# A minibinder against a Devosiaceae J domain-containing protein

The binder covers a surface of helices and loops on a J domain-containing protein from Devosiaceae. Much of this surface is alanine, threonine, leucine and isoleucine, with a few charged and amide side chains among them. All structures and effects on binding here come from a predictive model, and none has been measured.

Target sequence: MTVFDPYKVLEVSKAARPADIKQAYRRKVQLAHPDRGGDPEHFVVVVRAFGLLSDPDSRRLFDETGIIDDEAVTSYRREVAAILADMFDAAVETAIATRLKLENVDFIAQMSAAVQTGLADARLSMARTDTEIGALQTLRARIRRTDEDRNIFAERLDAQVAAKAEQHRTIKRRVAMLETALAELGNYESEIELIAALEAEG

Starting binder sequence: DSIEELIEKNKEGLRKAQGKDKEIEAYRFPEEKALVFVFEQEGNKYAVVAALDDDGKIKSARYIILLPGMAKNVTEESLKLLF

Predicted complex (target, then binder):
């Protein structure tokens, strides 16, 4: 598969600020534009690179996974939005069922805390999986066959490492999605009708 | 007017608002100028995050429903996530 690197296309670093990306795009697109005799295929590539890097969600997805398909980015955003919507619906249903006044509930803080808790748990699971892979690889190095025939125990350990490596990739994707969800929640403010003072008079 | 006295007074008010036999835990957050009261009702855990004024009195509060991941291990550290 051809490796497309939007940072190389725009000639900017992976640490480039959004303004740097926009400036590089203006420079490149002006030179590559078909109306000025530029190569149409290069123009399309420059426009695509800018589209990917100028969108924070697309950029983060590419930086973490290498995904550059516009349909995959849209699917990723829908998945994050669906998670947040499900959390919100469940939180509202619970508040109603327990007769809370909805205006007194801080749903944004509630969801943010839950996402942060899940993120911490996912990061611990990822670190634990790394440790387990290392332990299996260490054991594999200690079990040797004395001839050139099949080492059935090394094969079992290779299978276990492969399974844990897949688990690690799944957890890493979940971490990225939770980080995206937390960032999305940061775009919201909740106007909460505060509960009158809870003081009991002594 | 100690913080402990304030906590006990507000536990009683919260019990009247939420039910008389509820076990309520209180957590202090001096830097955030807040108290957090944690209690359980109908199988759900809740936090009431109470903001304090400069005199140490509760000026306002808000509800947060503690979802299962957080409700399982409520600590002072985990409750900081509510701020």
């Amino acid at each position: 598969m051809t490796v497309f690197d939007p940072y190389k296309v725009l000639e900017v670093s992976k640490a480039a600020r959004p303004a740097d990306i926009k400036q590089a795009y203006r420079r490149k697109v002006q030179l590559a534009h078909p109306d000025r005799g530029g190569d149409p295929e290069h123009f399309v590539v420059v426009v695509r690179a800018f589209g990917l890097l100028s969108d924070p969600d697309s950029r983060r997805l590419f930086d973490e996974t290498g995904i550059i398909d516009d349909e995959a980015v849209t699917s990723y955003r829908r998945e994050v939005a669906a998670i947040l919507a499900d959390m919100f619906d469940a939180a509202v249903e619970t508040a109603i069922a327990t007769r809370l006044k909805l205006e007194n509930v801080d749903f944004i803080a509630q969801m943010s805390a839950a996402v942060q808790t899940g993120l911490a748990d996912a990061r611990l699971s990822m670190a634990r999986t790394d440790t387990e892979i290392g332990a299996l690889q260490t054991l594999r190095a200690r079990i040797r066959r004395t001839d050139e025939d099949r080492n059935i125990f090394a094969e079992r350990l290779d299978a276990q490492v492969a399974a844990k490596a897949e688990q690690h990739r799944t957890i890493k994707r979940r971490v990225a999605m939770l980080e995206t969800a937390l960032a999305e929640l940061g775009n919201y403010e909740s106007e909460i009708e505060l509960i009158a003072a809870l003081e009991a008079e002594g | 007017d100690s913080i402990e006295e304030l906590i006990e007074k507000n536990k009683e008010g919260l019990r009247k608002a939420q039910g008389k036999d509820k076990e309520i835990e209180a957590y202090r957050f001096p830097e955030e100028k807040a108290l957090v009261f944690v209690f359980e009702q109908e199988g759900n855990k809740y936090a009431v995050v109470a903001a304090l004024d400069d005199d140490g009195k509760i000026k306002s509060a808000r509800y947060i429903i503690l979802l299962p991941g957080m409700a399982k291990n409520v600590t002072e550290e985990s409750l900081k996530l509510l701020f």

The binder's fourth strand runs through the site. Its Ala61 and Tyr63 form backbone hydrogen bonds with target loops, its Arg62 pairs with target Asp106, and its Ile65 rests on target Thr94, Ala95 and Leu100. Each trial modifies the best design so far, and only improvements are carried forward.

## The loop after strand 4

Trial 1. The binder bearing Leu67Lys is predicted to engage the target less tightly than the starting design does. Binder Leu67 lies against target Ala114, whereas the lysine variant cannot be placed reliably. A charged side chain probably suits this small nonpolar patch poorly.

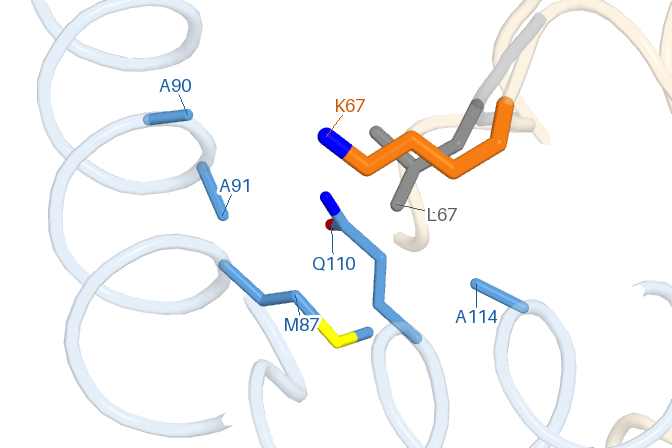
Leu67Lys, with the old side chain gray, the new one orange, and target residues including Gln110 and Ala114 blue. Throughout, dashed lines are the polar contacts of just the one model drawn; the text counts only contacts that most of the models share.

Trial 2. Relative to the starting design, Asp1Met with Leu67Pro seems to favor complex formation in the model, and both are carried forward. Binder Pro67 keeps the contact with target Ala114 and adds Ala113, while binder position 1 makes no lasting contact in either form. A compact, rigid ring plausibly fits these helical alanines, although neither substitution is tested alone.

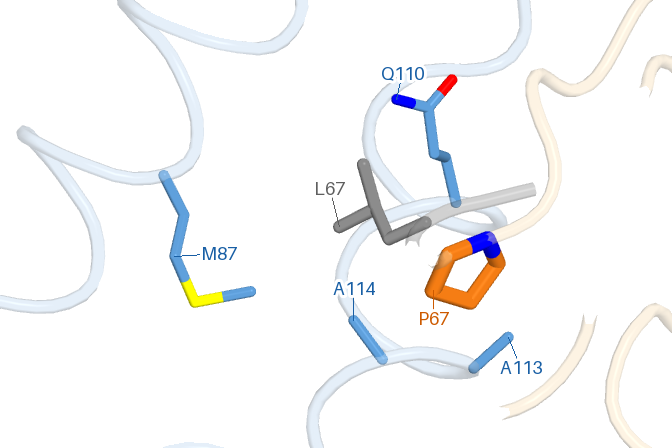
Leu67Pro beside target Gln110, Ala113 and Ala114.

## Strand 4 and the loop leading into it

Trial 3. Ser60Met yields a looser predicted binder. Binder Ser60 sits against target Leu194, which methionine only grazes, and the backbone hydrogen bond from binder Ala61 to target Ile195 disappears. The longer side chain may nudge the strand away from this target loop.

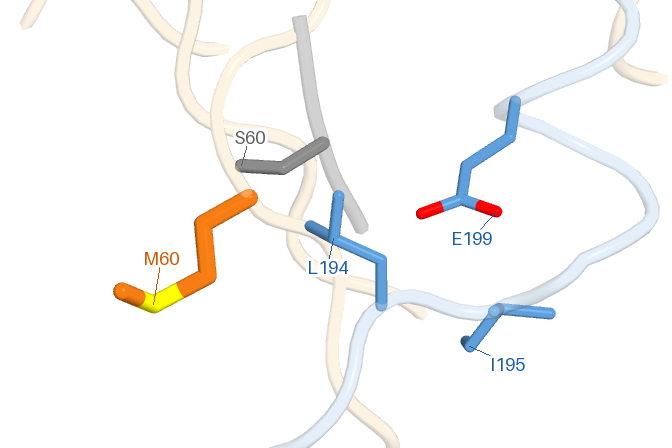
Ser60Met with target Leu194, Ile195 and Glu199.

Trial 4. With Asn44His and Ala61Val, the binder is expected to bind less avidly. On binder strand 3, His44 settles against target Thr94, which asparagine only brushes. Binder Val61 retains its backbone bond to target Ile195 but loses Leu198. Binder Ile58 gains target Ala197, while binder Arg62 stops packing against target Asp106. Branching at position 61 may shift the strand, but either substitution could be responsible.

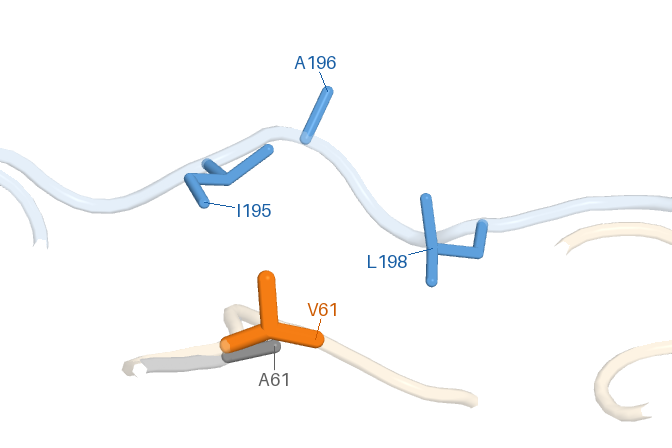
Ala61Val with target Ile195, Ala196 and Leu198.

Trial 5. For the Arg62Glu variant, the computed verdict is a greatly impaired binder. Binder Arg62 forms a salt bridge with target Asp106 and leans on target Ile192; with glutamate, no dependable binding arrangement emerges. The likely cause is that charge reversal turns attraction to the aspartate into repulsion.

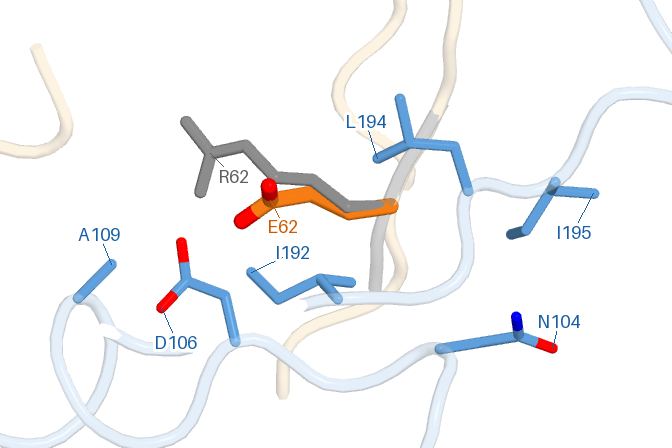
Arg62Glu laid onto the earlier design's pose, near target Asp106 and Ile192.

Trial 6. The binder bearing Ser60Arg and Ala61Ile is predicted to engage the target far less tightly than the best design so far. Binder Arg60 still meets target Leu194. Binder Ile61 touches target Ile195 but loses both the backbone bond to it and the contact with Leu198. Together, the larger side chains may crowd a stretch where the chains run close.

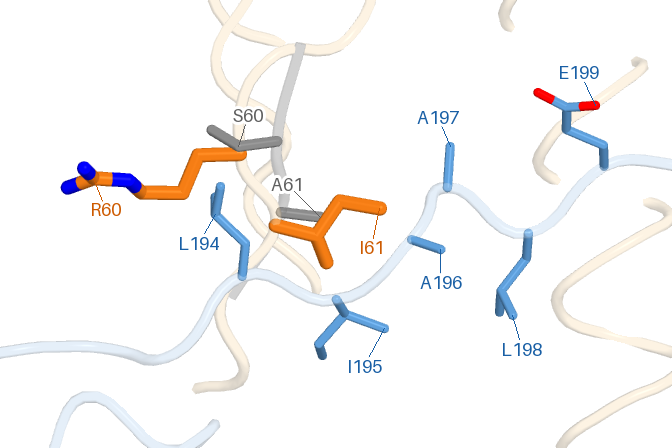
Ser60Arg and Ala61Ile with target Leu194, Ile195 and Leu198.

Trial 7. Relative to the best design so far, Ala61Phe with Arg62Val seems to strongly disfavor the modelled complex. The variant's placement is too uncertain to assign contacts. Valine cannot replace the salt bridge to target Asp106, and phenylalanine may not fit where alanine meets target Ile195 and Leu198.

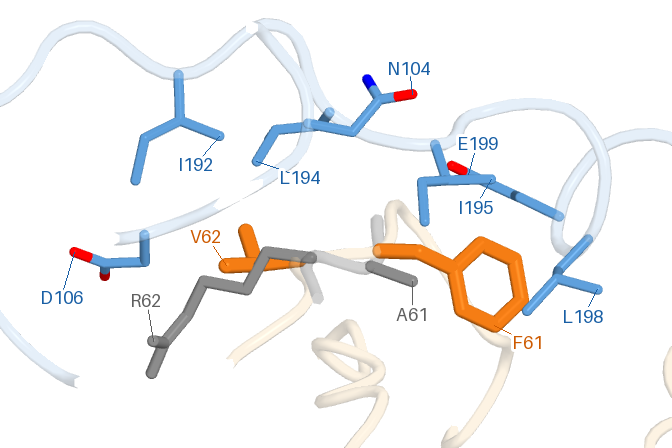
Ala61Phe and Arg62Val laid onto the earlier design's pose, near target Asp106, Ile195 and Leu198.

Trial 8. Ile58Arg yields a much looser predicted binder. In the binder loop, Ile58 only skims target Leu198 and Glu199, whereas arginine contacts both and hydrogen-bonds to the Leu198 backbone. Meanwhile, binder Ser60 loses target Leu194, and binder Ala61 loses its backbone bond to target Ile195. The new contacts appear to come at the expense of the neighboring strand's fit.

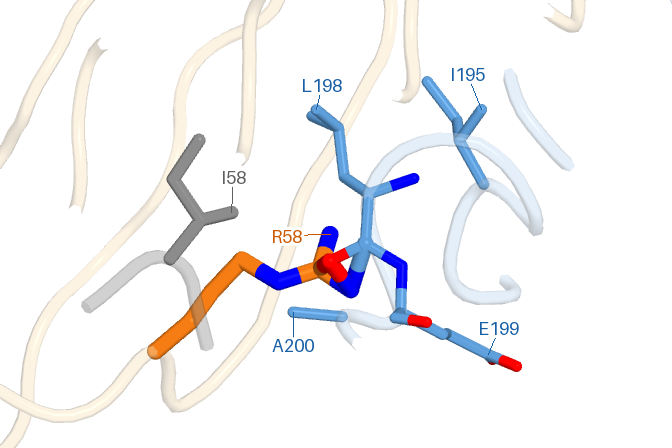
Ile58Arg with target Leu198, Glu199 and Ala200.

Trial 9. With Ser60Gln, the binder is expected to bind less avidly. Glutamine makes only glancing contact with target Ile192 and Leu194, and binder Ala61 again loses its bond to target Ile195. Polar glutamine thus behaves like nonpolar methionine, suggesting that size is the difficulty.

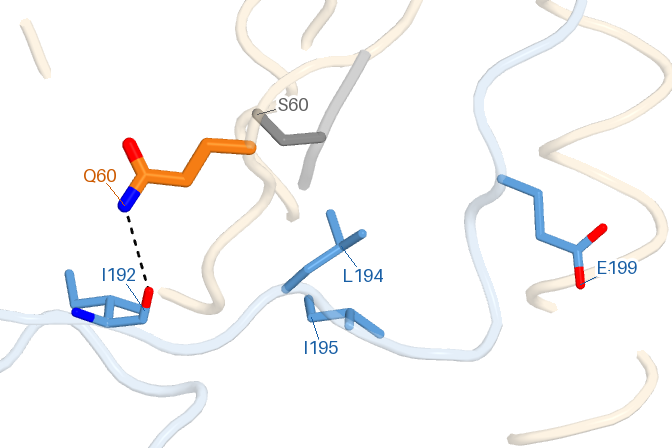
Ser60Gln with target Ile192, Leu194 and Ile195.

Trial 10. For Ala61Phe with Leu81Val, the computed verdict is a greatly impaired binder. Binder Phe61 still touches target Ile195 and Leu198 but lacks the backbone bond. On binder helix 3, the shorter Val81 keeps target Ala113 and loses Gln116. Every enlargement of Ala61 has accompanied a setback, though always alongside another substitution.

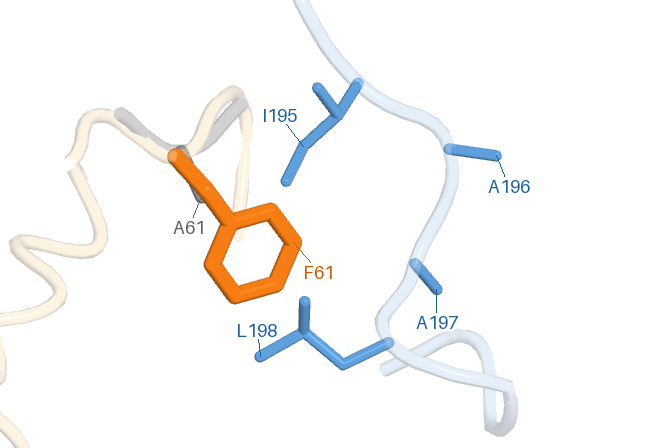
Ala61Phe with target Ile195, Ala197 and Leu198.

## The edges of the interface

Trial 11. The binder bearing Val36Ala and Met70Glu is predicted to engage the target less tightly than the best design so far. On binder helix 2, Glu70 replaces faint contacts with a hydrogen bond to target Thr117. Binder Gln41 gains a bond to the target Thr98 backbone, but binder Pro67 loses target Ala113. Position 36, on binder strand 2, has no stable target contact either way, so any effect there is presumably indirect.

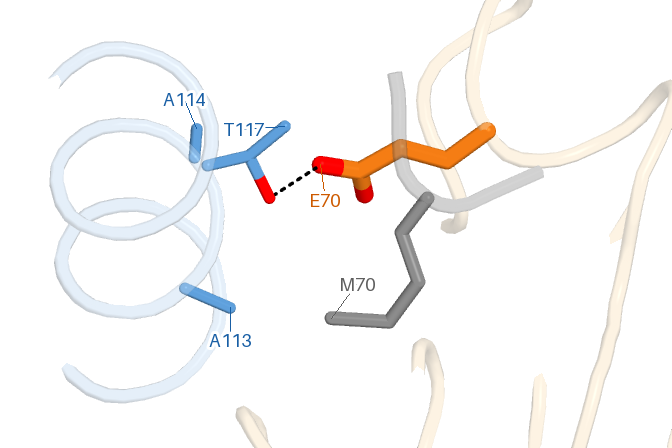
Met70Glu with target Ala113, Ala114 and Thr117.

Trial 12. Lys9Asn with Glu42Leu seems to leave modelled complex formation about unchanged, and neither is kept. Position 9 on binder helix 1 gives up its hydrogen bond and packing with target Glu201, while Leu42 in a binder loop lies more closely on target Thr98 and Arg99. Target Thr98 also exchanges its hydrogen bond with binder Tyr46 for bonds with binder Gln41 and Asn44. The gains and losses may cancel.

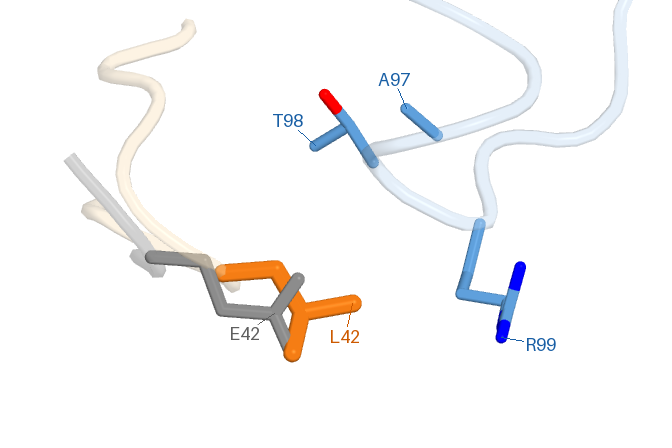
Glu42Leu with target Ala97, Thr98 and Arg99.

## Strand 3 and the surrounding contacts

Trial 13. Tyr46Val yields a much tighter predicted binder and is carried forward. Binder Tyr46 hydrogen-bonds to target Thr98 and contacts both it and Leu100; valine touches only Leu100. Binder Gln41 now meets target Thr98 and bonds to its backbone, and binder Glu42 reaches target Ala97. Removing the ring may let this region seat more closely.

There are losses too: binder Ser60 and Ile65 stop packing against target Leu194 and Gln110, respectively. The backbone bond from binder Ala61 to target Ile195 also goes, so its loss alone is unlikely to explain the earlier setbacks.

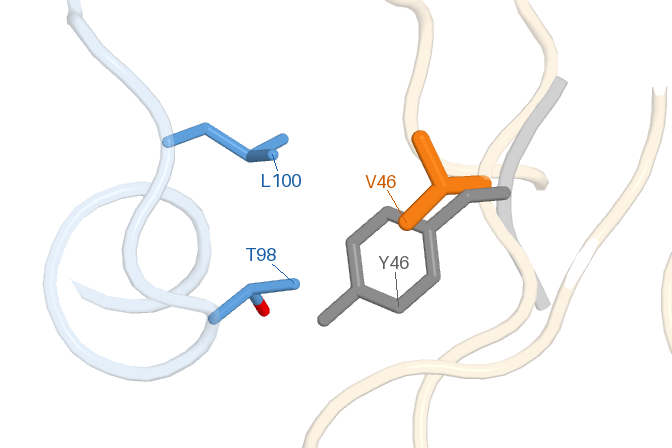
Tyr46Val with target Thr98 and Leu100.

Trial 14. With Val48Phe, the binder is expected to bind much as before, so valine stays. Both side chains contact target Ile195. With the ring present, binder Asn10 loses target Leu198, and binder Ala61 loses target Ile195 and Leu198. The added bulk perhaps just replaces packing that its neighbors supply.

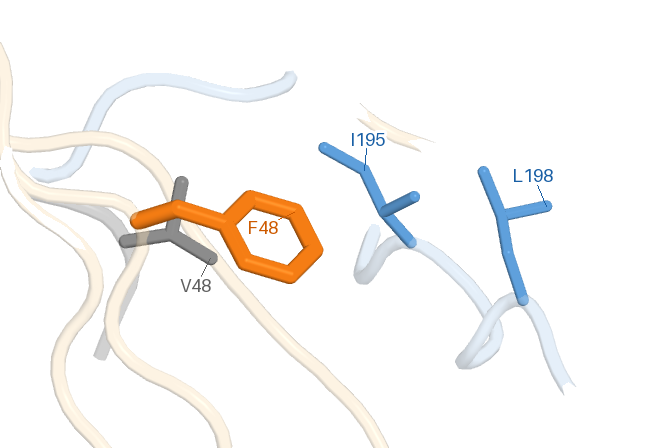
Val48Phe with target Ile195 and Leu198.

Trial 15. For the Ala50Leu variant, the computed verdict is an equivalent binder, and alanine stays. Binder Ala50 has no persistent target contact. Leucine just reaches target Leu198, while binder Ala61 loses that residue, apparently an even trade.

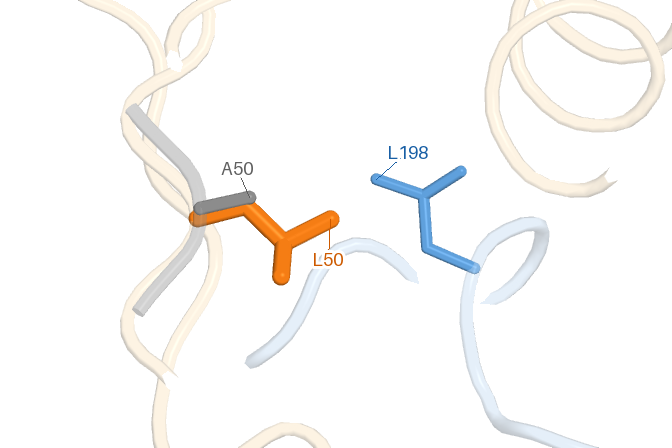
Ala50Leu with target Leu198.

Trial 16. The binder bearing Asn10Tyr and Ile64His is predicted to engage the target less tightly than the best design so far. Tyr10 on binder helix 1 keeps target Leu198, and His64 on binder strand 4 keeps target Ala109 and Gln110 while adding Asp106. These contacts do not explain the decline.

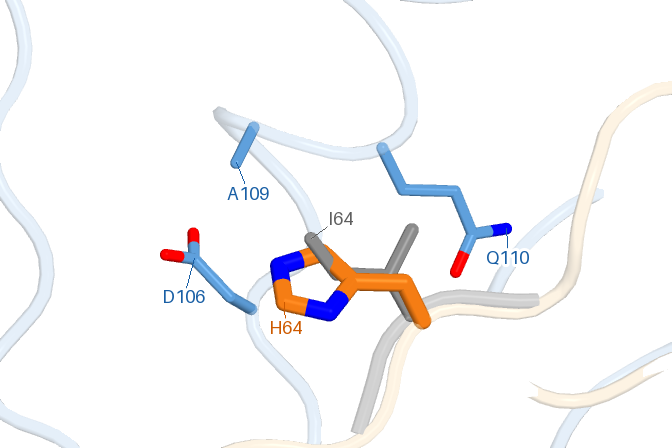
Ile64His with target Asp106, Ala109 and Gln110.

Trial 17. Relative to the best design so far, Val46Trp with Pro67Ile seems to strongly disfavor the modelled complex. Binder Trp46 spreads over target Thr94, Ala95, Thr98, Leu100 and Val105, but binder Glu42 loses target Ala97 and binder Asn44 loses its bond to target Thr98. Binder Ile65 trades target Ala95 for Gln110, and binder Ile67 touches only target Ala114. The large ring may wedge the surfaces apart, although removing the proline could also contribute.

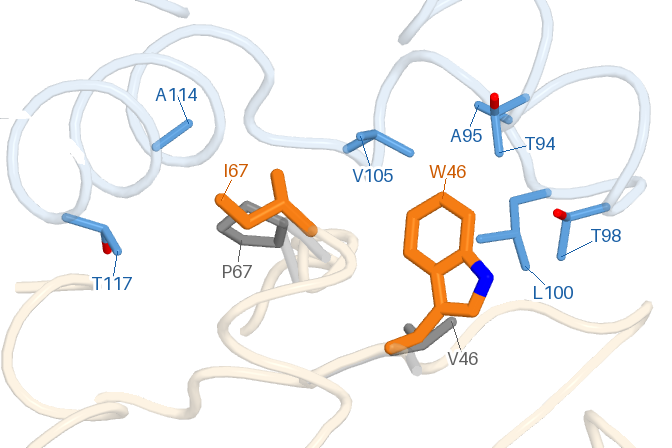
Val46Trp and Pro67Ile with target Thr94, Thr98, Leu100 and Ala114.

## The whole interface

The best design overall comes from trial 13 and carries Asp1Met, Tyr46Val and Leu67Pro. It is predicted to bind far better than the start, with a confidently modelled interface.

Final binder sequence: MSIEELIEKNKEGLRKAQGKDKEIEAYRFPEEKALVFVFEQEGNKVAVVAALDDDGKIKSARYIILPPGMAKNVTEESLKLLF

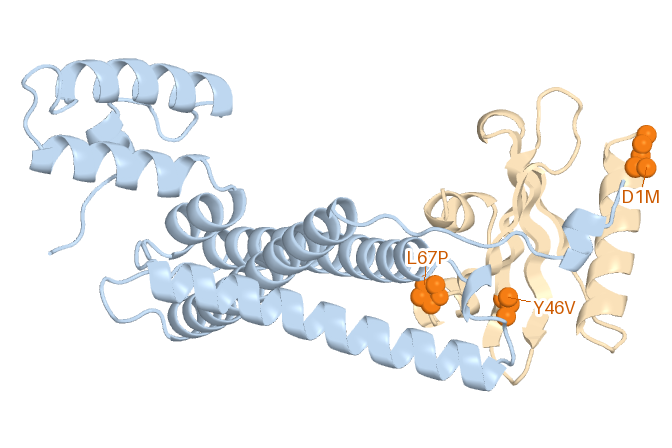
The final complex, with the target pale blue, the binder pale orange, and side chains that differ from the start as orange spheres.

The predictions favor a binder anchored by strand 4. Its Arg62 supplies a positive charge for target Asp106, its Tyr63 pairs with the backbone of target Asn104 and Asp106, and its Ile64 and Ile65 provide nonpolar packing against the adjoining target helices. Small residues, serine and alanine, are preferred at binder positions 60 and 61.

Beside this strand, the predictions favor a compact nonpolar residue at binder position 46 against target Leu100, with polar binder Gln41 and Asn44 bonding to target Thr98. Proline at binder position 67 appears to suit target Ala113 and Ala114, while extra bulk at binder positions 48 and 50 brings no benefit.

The binder features to avoid are an acidic residue at 62, lysine at 67, arginine at 58, long side chains at 60, and probably large rings at 46 or added bulk at 61. On this surface, a side chain that gains contacts of its own often costs its neighbors theirs.